# Nanobody mutants against a Streptomyces LexA family protein

Target, a LexA family protein from Streptomyces (possibly one domain of it): MRMGHPPLPTPRQAAILRCIRETVAQHGQPPTVSEIGAAVGLSSTASVAYHLRKLEDQGILIRTNGQSRAYRIC

Starting nanobody, numbered sequentially along its chain like the target: QVQLQESGGGLVQPGGSLRLSCAASGSIASSLINGWYRQVPGKERELVATIYPTGRTKFADSARGRFTISRGNAKNTVYLQMNNLKPEDTAVYYCWSLTLAGDFRPTWGQGTQVTVSS

Co-folded model of the target and the binder:
Amino acid sequence: MRMGHPPLPTPRQAAILRCIRETVAQHGQPPTVSEIGAAVGLSSTASVAYHLRKLEDQGILIRTNGQSRAYRIC
Amino acid sequence: QVQLQESGGGLVQPGGSLRLSCAASGSIASSLINGWYRQVPGKERELVATIYPTGRTKFADSARGRFTISRGNAKNTVYLQMNNLKPEDTAVYYCWSLTLAGDFRPTWGQGTQVTVSS
């Protein structure tokens, strides 16, 4: 019998979540995808969006309507 | 630190119901997301149900319409109500809690066995 682990944020995903949390705490709104990339060392917005989508699928992030600053920690 | 203990598992006939409980000790108030997943031996685990601080819920397709997830008003408890149980629901059920503190590490319990058999 194999004991699995819960879905854990990867170190990269944890860094993304910290960026979002800190930006909301300091500025009252989430960062853009580009700002996330800069904060975590990812130059490709597609790479950032991939991680954001995975975190949304796992229920850790929610996406708000009609905003470039779309992702909030639930 | 949060510690989690599941209860409410057992043997039930097809079509029956069980209510699983997940009791937390420690600082459950910092939990952001709670949920349940299940593991059938030899298969990948399945995320069954999730509840967010807003009360929003999300379910696997296999559980939708039959299972409900909720938090207790007394705090520190999460429930999974399972109705119309099928043999395919036989698994070890684990609760988990994800907090935003520290490094976003989930906590989980040791599991409770649910067996659905005639």
């Amino acid at each position: 019998m194999r004991m699995g682990h819960p879905p854990l944020p990867t170190p990269r995903q944890a860094a993304i979540l910290r960026c979002i949390r800190e930006t909301v705490a300091q500025h009252g709104q989430p960062p853009t995808v580009s700002e996330i990339g800069a904060a975590v060392g990812l130059s490709s917005t597609a790479s950032v969006a991939y991680h954001l989508r995975k975190l949304e699928d796992q229920g850790i992030l929610i996406r708000t309507n009609g905003q470039s600053r779309a992702y909030r920690i639930c | 630190q949060v510690q989690l203990q599941e209860s409410g598992g057992g043997l039930v006939q097809p079509g029956g119901s069980l209510r699983l409980s997940c009791a937390a000790s420690g600082s459950i108030a910092s939990s952001l997301i709670n949920g349940w997943y299940r593991q059938v031996p030899g298969k990948e685990r399945e995320l069954v149900a999730t509840i967010y601080p807003t009360g929003r819920t999300k379910f696997a397709d296999s559980a939708r319409g039959r299972f409900t997830i909720s938090r207790g008003n007394a705090k520190n408890t999460v429930y999974l109500q399972m109705n119309n149980l099928k043999p395919e629901d036989t698994a070890v059920y684990y609760c988990w809690s994800l907090t935003l503190a520290g490094d976003f590490r989930p906590t989980w319990g040791q599991g409770t066995q649910v067996t659905v058999s005639s």

Every structure and every effect on binding described here comes from computation, not from an experiment.

## 1. Positions 52, 58 and 100

The first mutant combines Y to N at position 52 and K to N at position 58, both in CDR2, with L to E at position 100 in CDR3. It is predicted to bind more tightly than the starting nanobody, which has no reliable modelled pose.

Binder N52 now rests against target C74, and binder N58 hydrogen-bonds to the backbone of target D57. Binder E100 meets target R21 through packing, a backbone hydrogen bond and a salt bridge. An acid suits that arginine, though no single replacement can be credited. All three are carried forward.

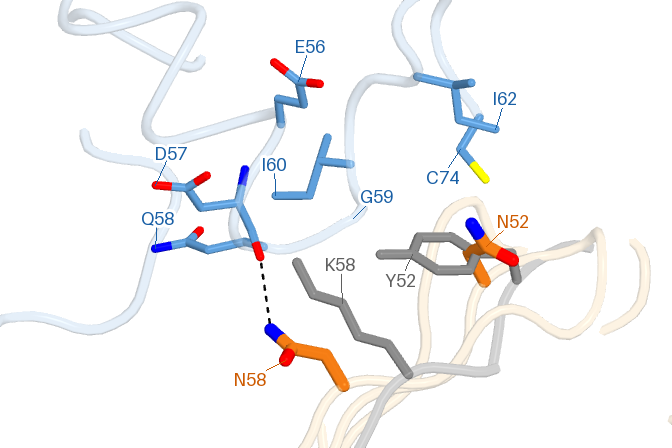
Y to N at position 52 and K to N at position 58 near target D57, Q58, G59 and C74, with old side chains gray, new ones orange and target residues blue. The close-ups each come from a single predicted structure, whose polar contacts are dashed; the description keeps to bonds found in a majority of the models.

## 2. Position 53

With P to K at position 53 in CDR2, the mutant outperforms the best design so far in silico. Both side chains pack against target C74, while binder L47 gains a contact with target P7. Removing proline may let the loop settle more comfortably, but the contacts do not establish this. K53 is kept.

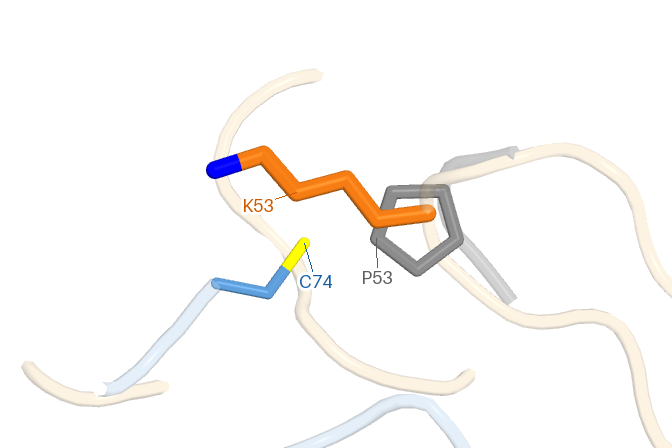
P to K at position 53 beside target C74, with the old binder laid onto the new pose.

## 3. Positions 100, 104 and 106

Three CDR3 replacements come together: E to I at position 100, F to L at position 104 and P to L at position 106. The mutant is predicted to bind far more weakly and is discarded.

No dependable pose remains. Previously, binder E100 engaged target R21, P106 touched target L8, and F104 lay against target L17, R18, R21 and I73. Losing both an acid and a broad aromatic ring beside the same arginine is a plausible cause.

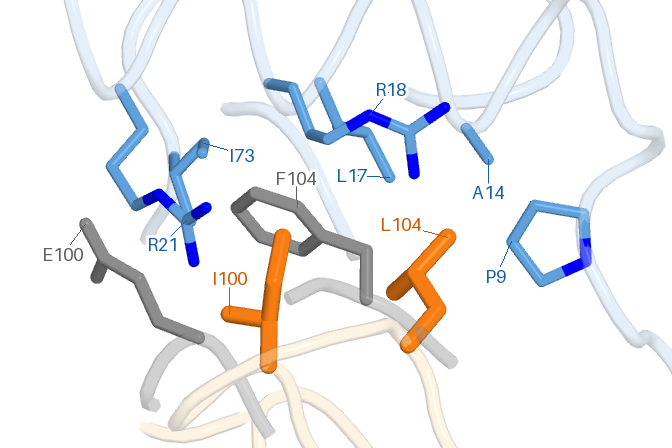
F to L at position 104 and E to I at position 100, with target L17, R18, R21 and I73.

## 4. Positions 52, 98 and 103

N to V at position 52, L to V at position 98 and D to G at position 103 leave predicted binding about the same, and are not adopted.

The pose shifts. Binder V52 packs on target G59, and the shorter V98 keeps target P9 but loses I60. Binder G103 trades the aspartate's salt bridges to target R18 and R21 for a backbone hydrogen bond to R18. Elsewhere, binder E100 gains a salt bridge to R21 and W108 reaches target P7, while binder Y37, L47 and K53 lose contacts. These changes appear to cancel.

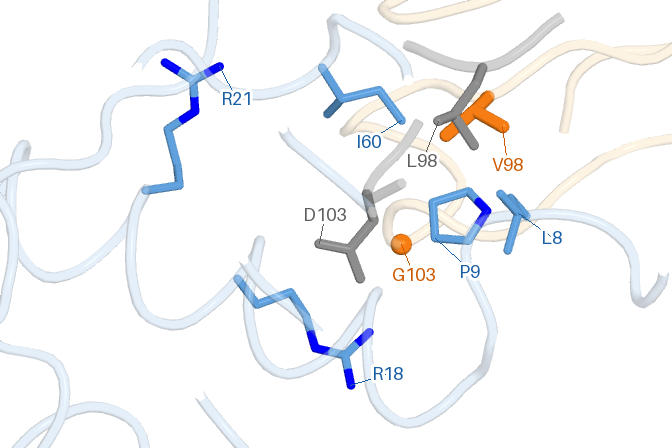
D to G at position 103 and L to V at position 98, with target P9, R18, R21 and I60.

## 5. Position 105

R to Y at position 105 in CDR3 makes no appreciable difference in silico. Neither side chain holds a steady contact with the target, which probably explains the tie, although binder E100 picks up packing against target I73. The arginine stays.

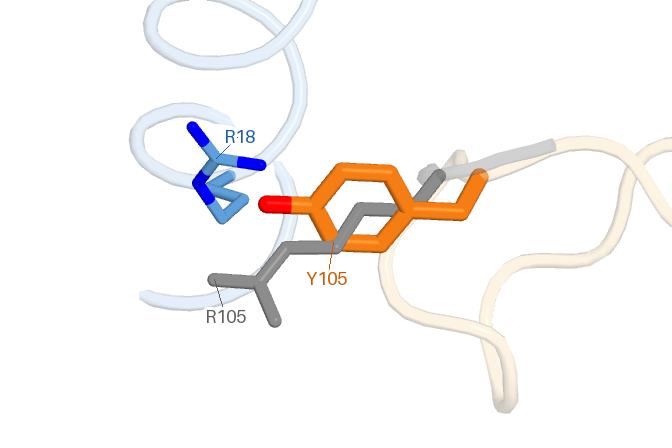
R to Y at position 105, shown with target R18.

## 6. Position 53

The mutant with K to R at position 53 is predicted to bind about as tightly as the best design so far. Arginine keeps the packing on target C74 and adds a hydrogen bond to its backbone, while binder E100 exchanges packing on target R21 for I73. An extra hydrogen bond need not bring a net gain, and K53 remains.

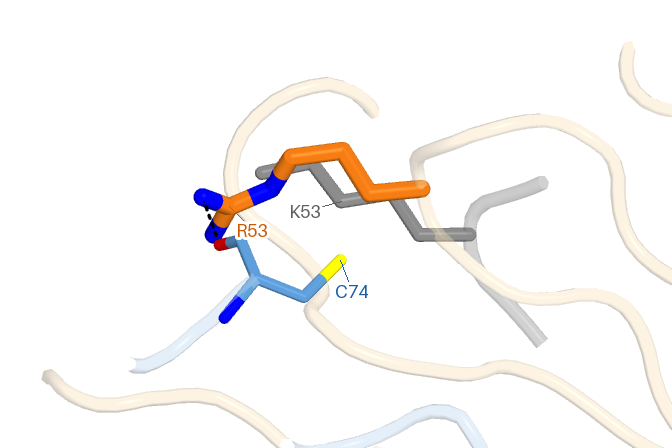
K to R at position 53 next to target C74.

## 7. Positions 50, 53, 103 and 104

This mutant carries T to L at position 50, K to M at position 53, D to Q at position 103 and F to S at position 104. It underperforms badly in silico and is dropped.

It cannot be placed reliably on the target. Binder T50 had only grazed target P7, and K53 had leaned on target C74. The larger loss probably lies in CDR3, where glutamine cannot form D103's salt bridges and serine cannot cover the surface under F104.

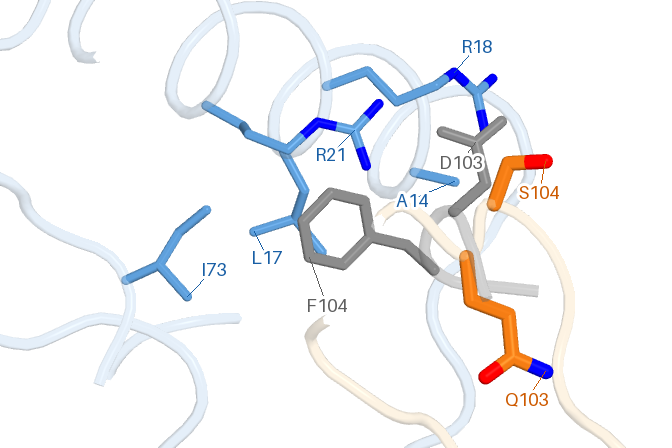
F to S at position 104 and D to Q at position 103 near target L17, R18 and R21, with the mutant laid onto the earlier pose.

## 8. Positions 33, 54 and 103

With I to E at position 33 in CDR1, T to S at position 54 in CDR2 and D to E at position 103, predicted binding is much weaker. None is retained.

The pose becomes uncertain even though position 103 keeps its charge. Glutamate's extra length may fit poorly against target R18 and R21. Alternatively, a charge may be unwelcome where binder I33 brushed target Q58 and the hydrophobic I60. Binder T54 had only marginal contact with target C74.

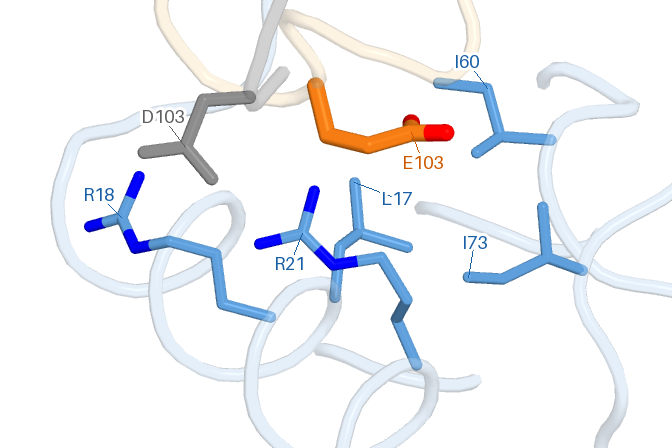
D to E at position 103 near target R18 and R21, with the mutant laid onto the earlier pose.

## 9. Positions 32, 54 and 103

Next come L to Y at position 32 in CDR1, T to S at position 54 and D to Y at position 103. The mutant is predicted to bind far more weakly, so the best design so far stands.

No credible pose emerges. Tyrosine may be too bulky where binder L32 packed on target I73, and at position 103 it removes the charge facing the target's arginines. S54 also appears in the previous mutant, so even this mild replacement cannot be cleared.

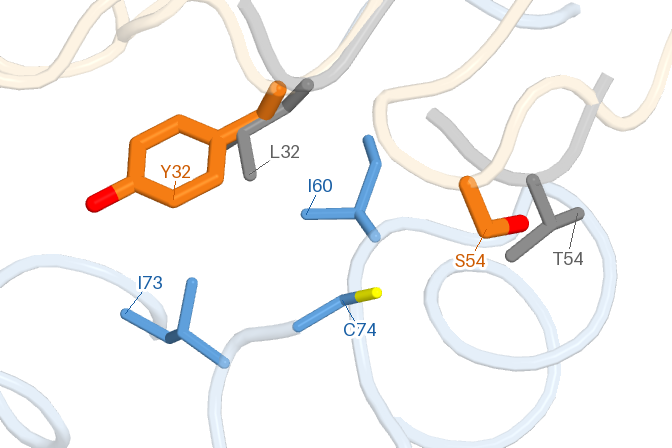
L to Y at position 32 and T to S at position 54, with target I60, I73 and C74.

## 10. Positions 32, 33 and 104

The combination of L to T at position 32, I to P at position 33 and F to Y at position 104 underperforms by a wide margin in silico and is set aside.

A well-defined pose is lacking. Threonine offers target I73 less hydrophobic surface, proline may distort CDR1, and tyrosine brings a hydroxyl to the site near target L17 and I73. Any of these could be responsible.

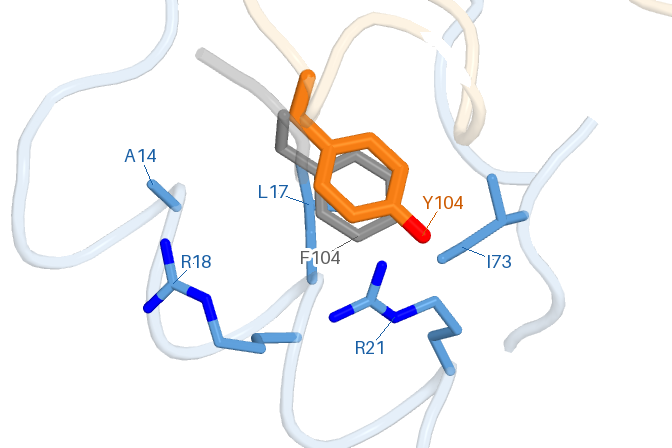
F to Y at position 104 among target A14, L17, R18, R21 and I73.

## 11. Positions 33, 54, 96 and 103

Here the replacements are I to N at position 33, T to P at position 54, W to R at position 96 and D to F at position 103. Much weaker binding is predicted, and all are rejected.

The model finds no trustworthy pose. Binder W96, at the base of CDR3, had packed on target L8, a poor partner for arginine. The mutant also gives up D103's salt bridges and puts a polar group where I33 approached target I60, so the cause cannot be singled out.

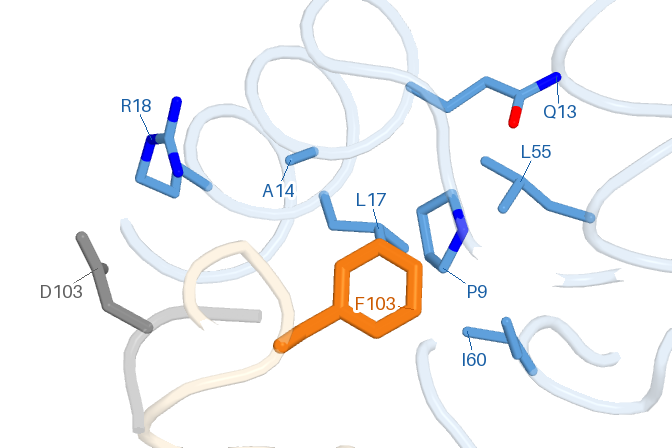
D to F at position 103 with target A14, L17 and R18, the mutant laid onto the earlier pose.

## 12. Positions 33, 99 and 106

With I to L at position 33, T to S at position 99 and P to L at position 106, the mutant is predicted to bind more tightly. It becomes the best design so far.

Binder L33 packs on target Q58 and I60, which isoleucine only skimmed, suggesting that leucine's shape reaches further here. Binder L106 keeps the contact with target L8, and position 99 has no steady partner either way. Binder N52 gains packing on target G59, while L47, W108 and E100 each lose an interaction. L106 also appeared in mutant 3, so the other replacements there look the likelier culprits.

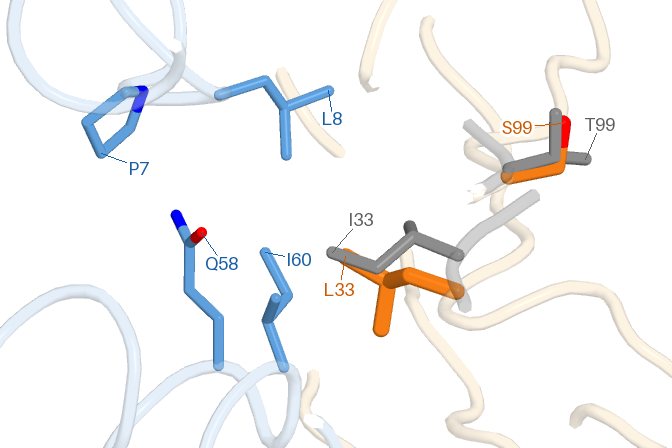
I to L at position 33 and T to S at position 99, with target P7, L8, Q58 and I60.

## 13. Positions 30, 96, 102 and 105

This mutant brings together S to G at position 30, W to N at position 96, G to T at position 102 and R to E at position 105. It outperforms the best design so far in silico, and all four are carried forward.

Binder E105 forms a salt bridge with target R18, where neither arginine nor tyrosine found a steady partner. Charge complementarity is an appealing explanation, though it is not tested alone. Binder N96 grazes target P7, replacing a tryptophan that no longer held a steady contact, and positions 30 and 102 make none before or after. Binder T50 also gains a hydrogen bond to target Q58, and L106 reaches target P9.

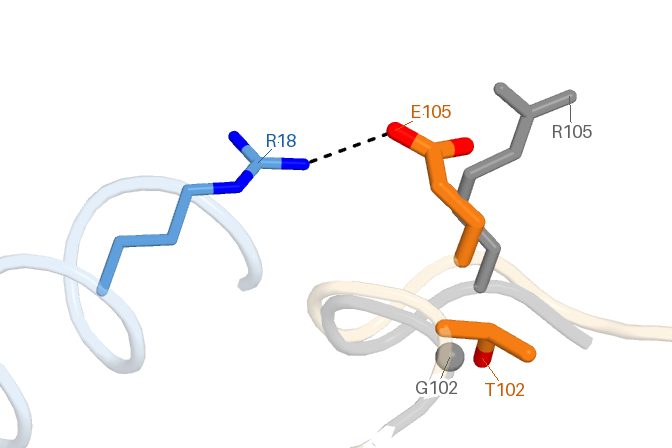
R to E at position 105 and G to T at position 102, shown with target R18.

## 14. Position 104

On its own, F to I at position 104 is predicted to make binding far weaker, so phenylalanine stays.

Binder F104 spans target A14, L17, R18, R21 and I73, whereas isoleucine reaches only L17 and R18. Binder L106 also loses target P9, and new backbone hydrogen bonds involving binder N58 and E100 do not compensate. Hydrophobicity alone seems insufficient: a flat ring can cover both the nonpolar residues and the arginine side chains.

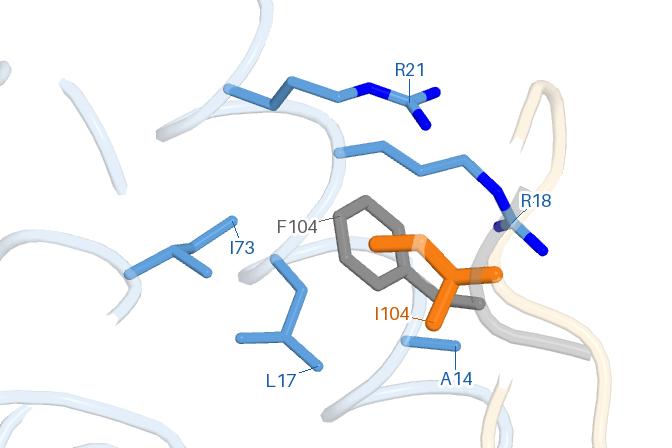
F to I at position 104 against target A14, L17, R18, R21 and I73.

## 15. Positions 98, 100 and 104

A mutant with L to S at position 98, E to K at position 100 and F to W at position 104 strongly underperforms in silico and is not pursued.

It has no convincing pose. Serine removes the hydrophobic bulk that binder L98 laid on target P9 and I60, and lysine puts a positive charge beside target R21. Tryptophan may be too large for the F104 site, but its effect cannot be separated from the others.

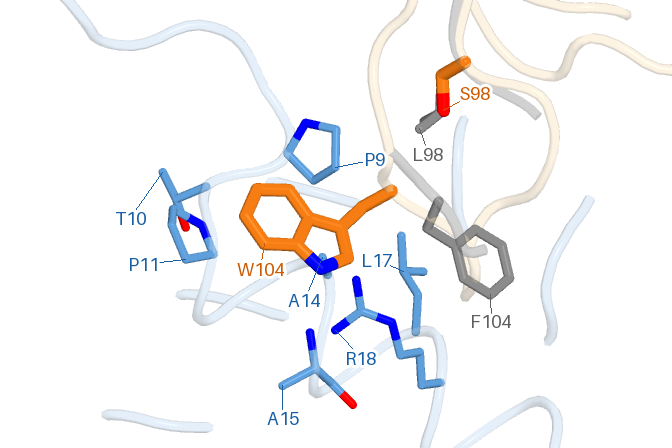
F to W at position 104 and L to S at position 98 near target P9, A14, L17 and R18, with the mutant laid onto the earlier pose.

## 16. Positions 32, 52, 53 and 106

L to I at position 32, N to S at position 52, K to R at position 53 and L to P at position 106 leave predicted binding essentially unchanged, and are not kept.

Binder I32 still packs on target I73. Binder S52 touches target G59 without asparagine's hydrogen bond, R53 bonds to the backbone of target C74, and P106 keeps target P9 but not P7. Binder Y37, T54 and N58 gain contacts while L98 loses target I60, so the exchanges seem to balance.

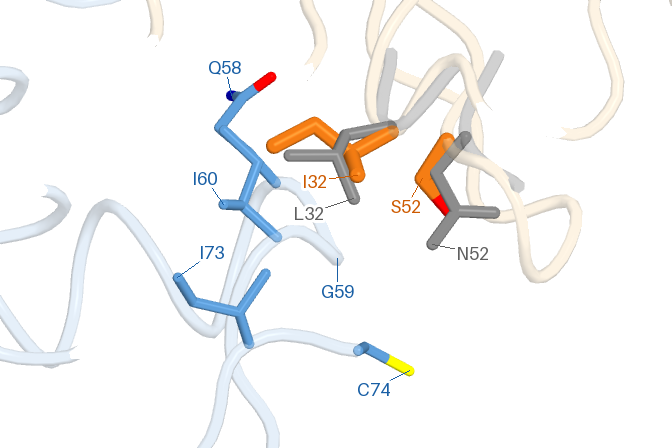
L to I at position 32 and N to S at position 52, with target Q58, G59, I60 and I73.

## What this target wants from a binder

The overall best is mutant 13, predicted to bind far more tightly than the start, with a moderately confident modelled interface.

Final sequence: QVQLQESGGGLVQPGGSLRLSCAASGSIAGSLLNGWYRQVPGKERELVATINKTGRTNFADSARGRFTISRGNAKNTVYLQMNNLKPEDTAVYYCNSLSEATDFELTWGQGTQVTVSS

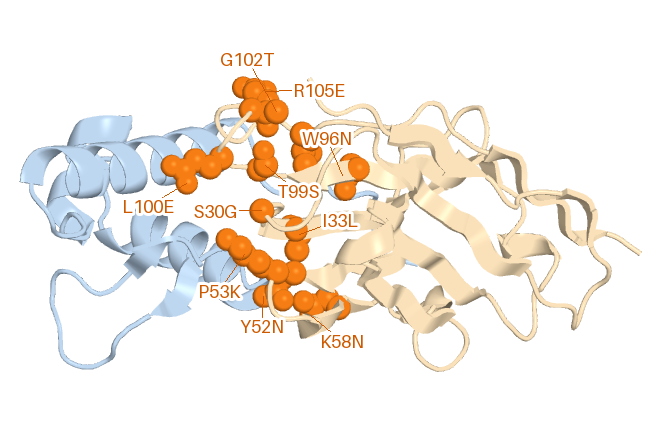
The whole final complex, with the target pale blue, the binder pale orange and side chains that differ from the start as orange spheres.

Most clearly, the predictions favor phenylalanine at binder position 104, covering target A14, L17, R18, R21 and I73. Around it they favor acids: D103 pairs with target R18 and R21, E105 pairs with R18, and E100 packs on R21. D103 is not indispensable, since a glycine mutant holds level in a shifted pose.

They also favor aliphatic side chains on the target's hydrophobic residues: binder L32 on I73, L33 on I60, L98 on P9 and I60, and L106 on P7 and P9. Framework residues Y37 and W108 add cover on target P7. In CDR2, binder T50 hydrogen-bonds to target Q58, N52 to the backbone of G59, and R56 to the backbones of E56 and D57. Lysine and arginine serve about equally at position 53, where lysine beats proline.

The predictions argue most directly against a smaller aliphatic residue at position 104. Evidence from combined replacements also cautions against other rings there, anything larger than aspartate at 103, a positive charge at 100, and polar side chains at 32, 33 or 98.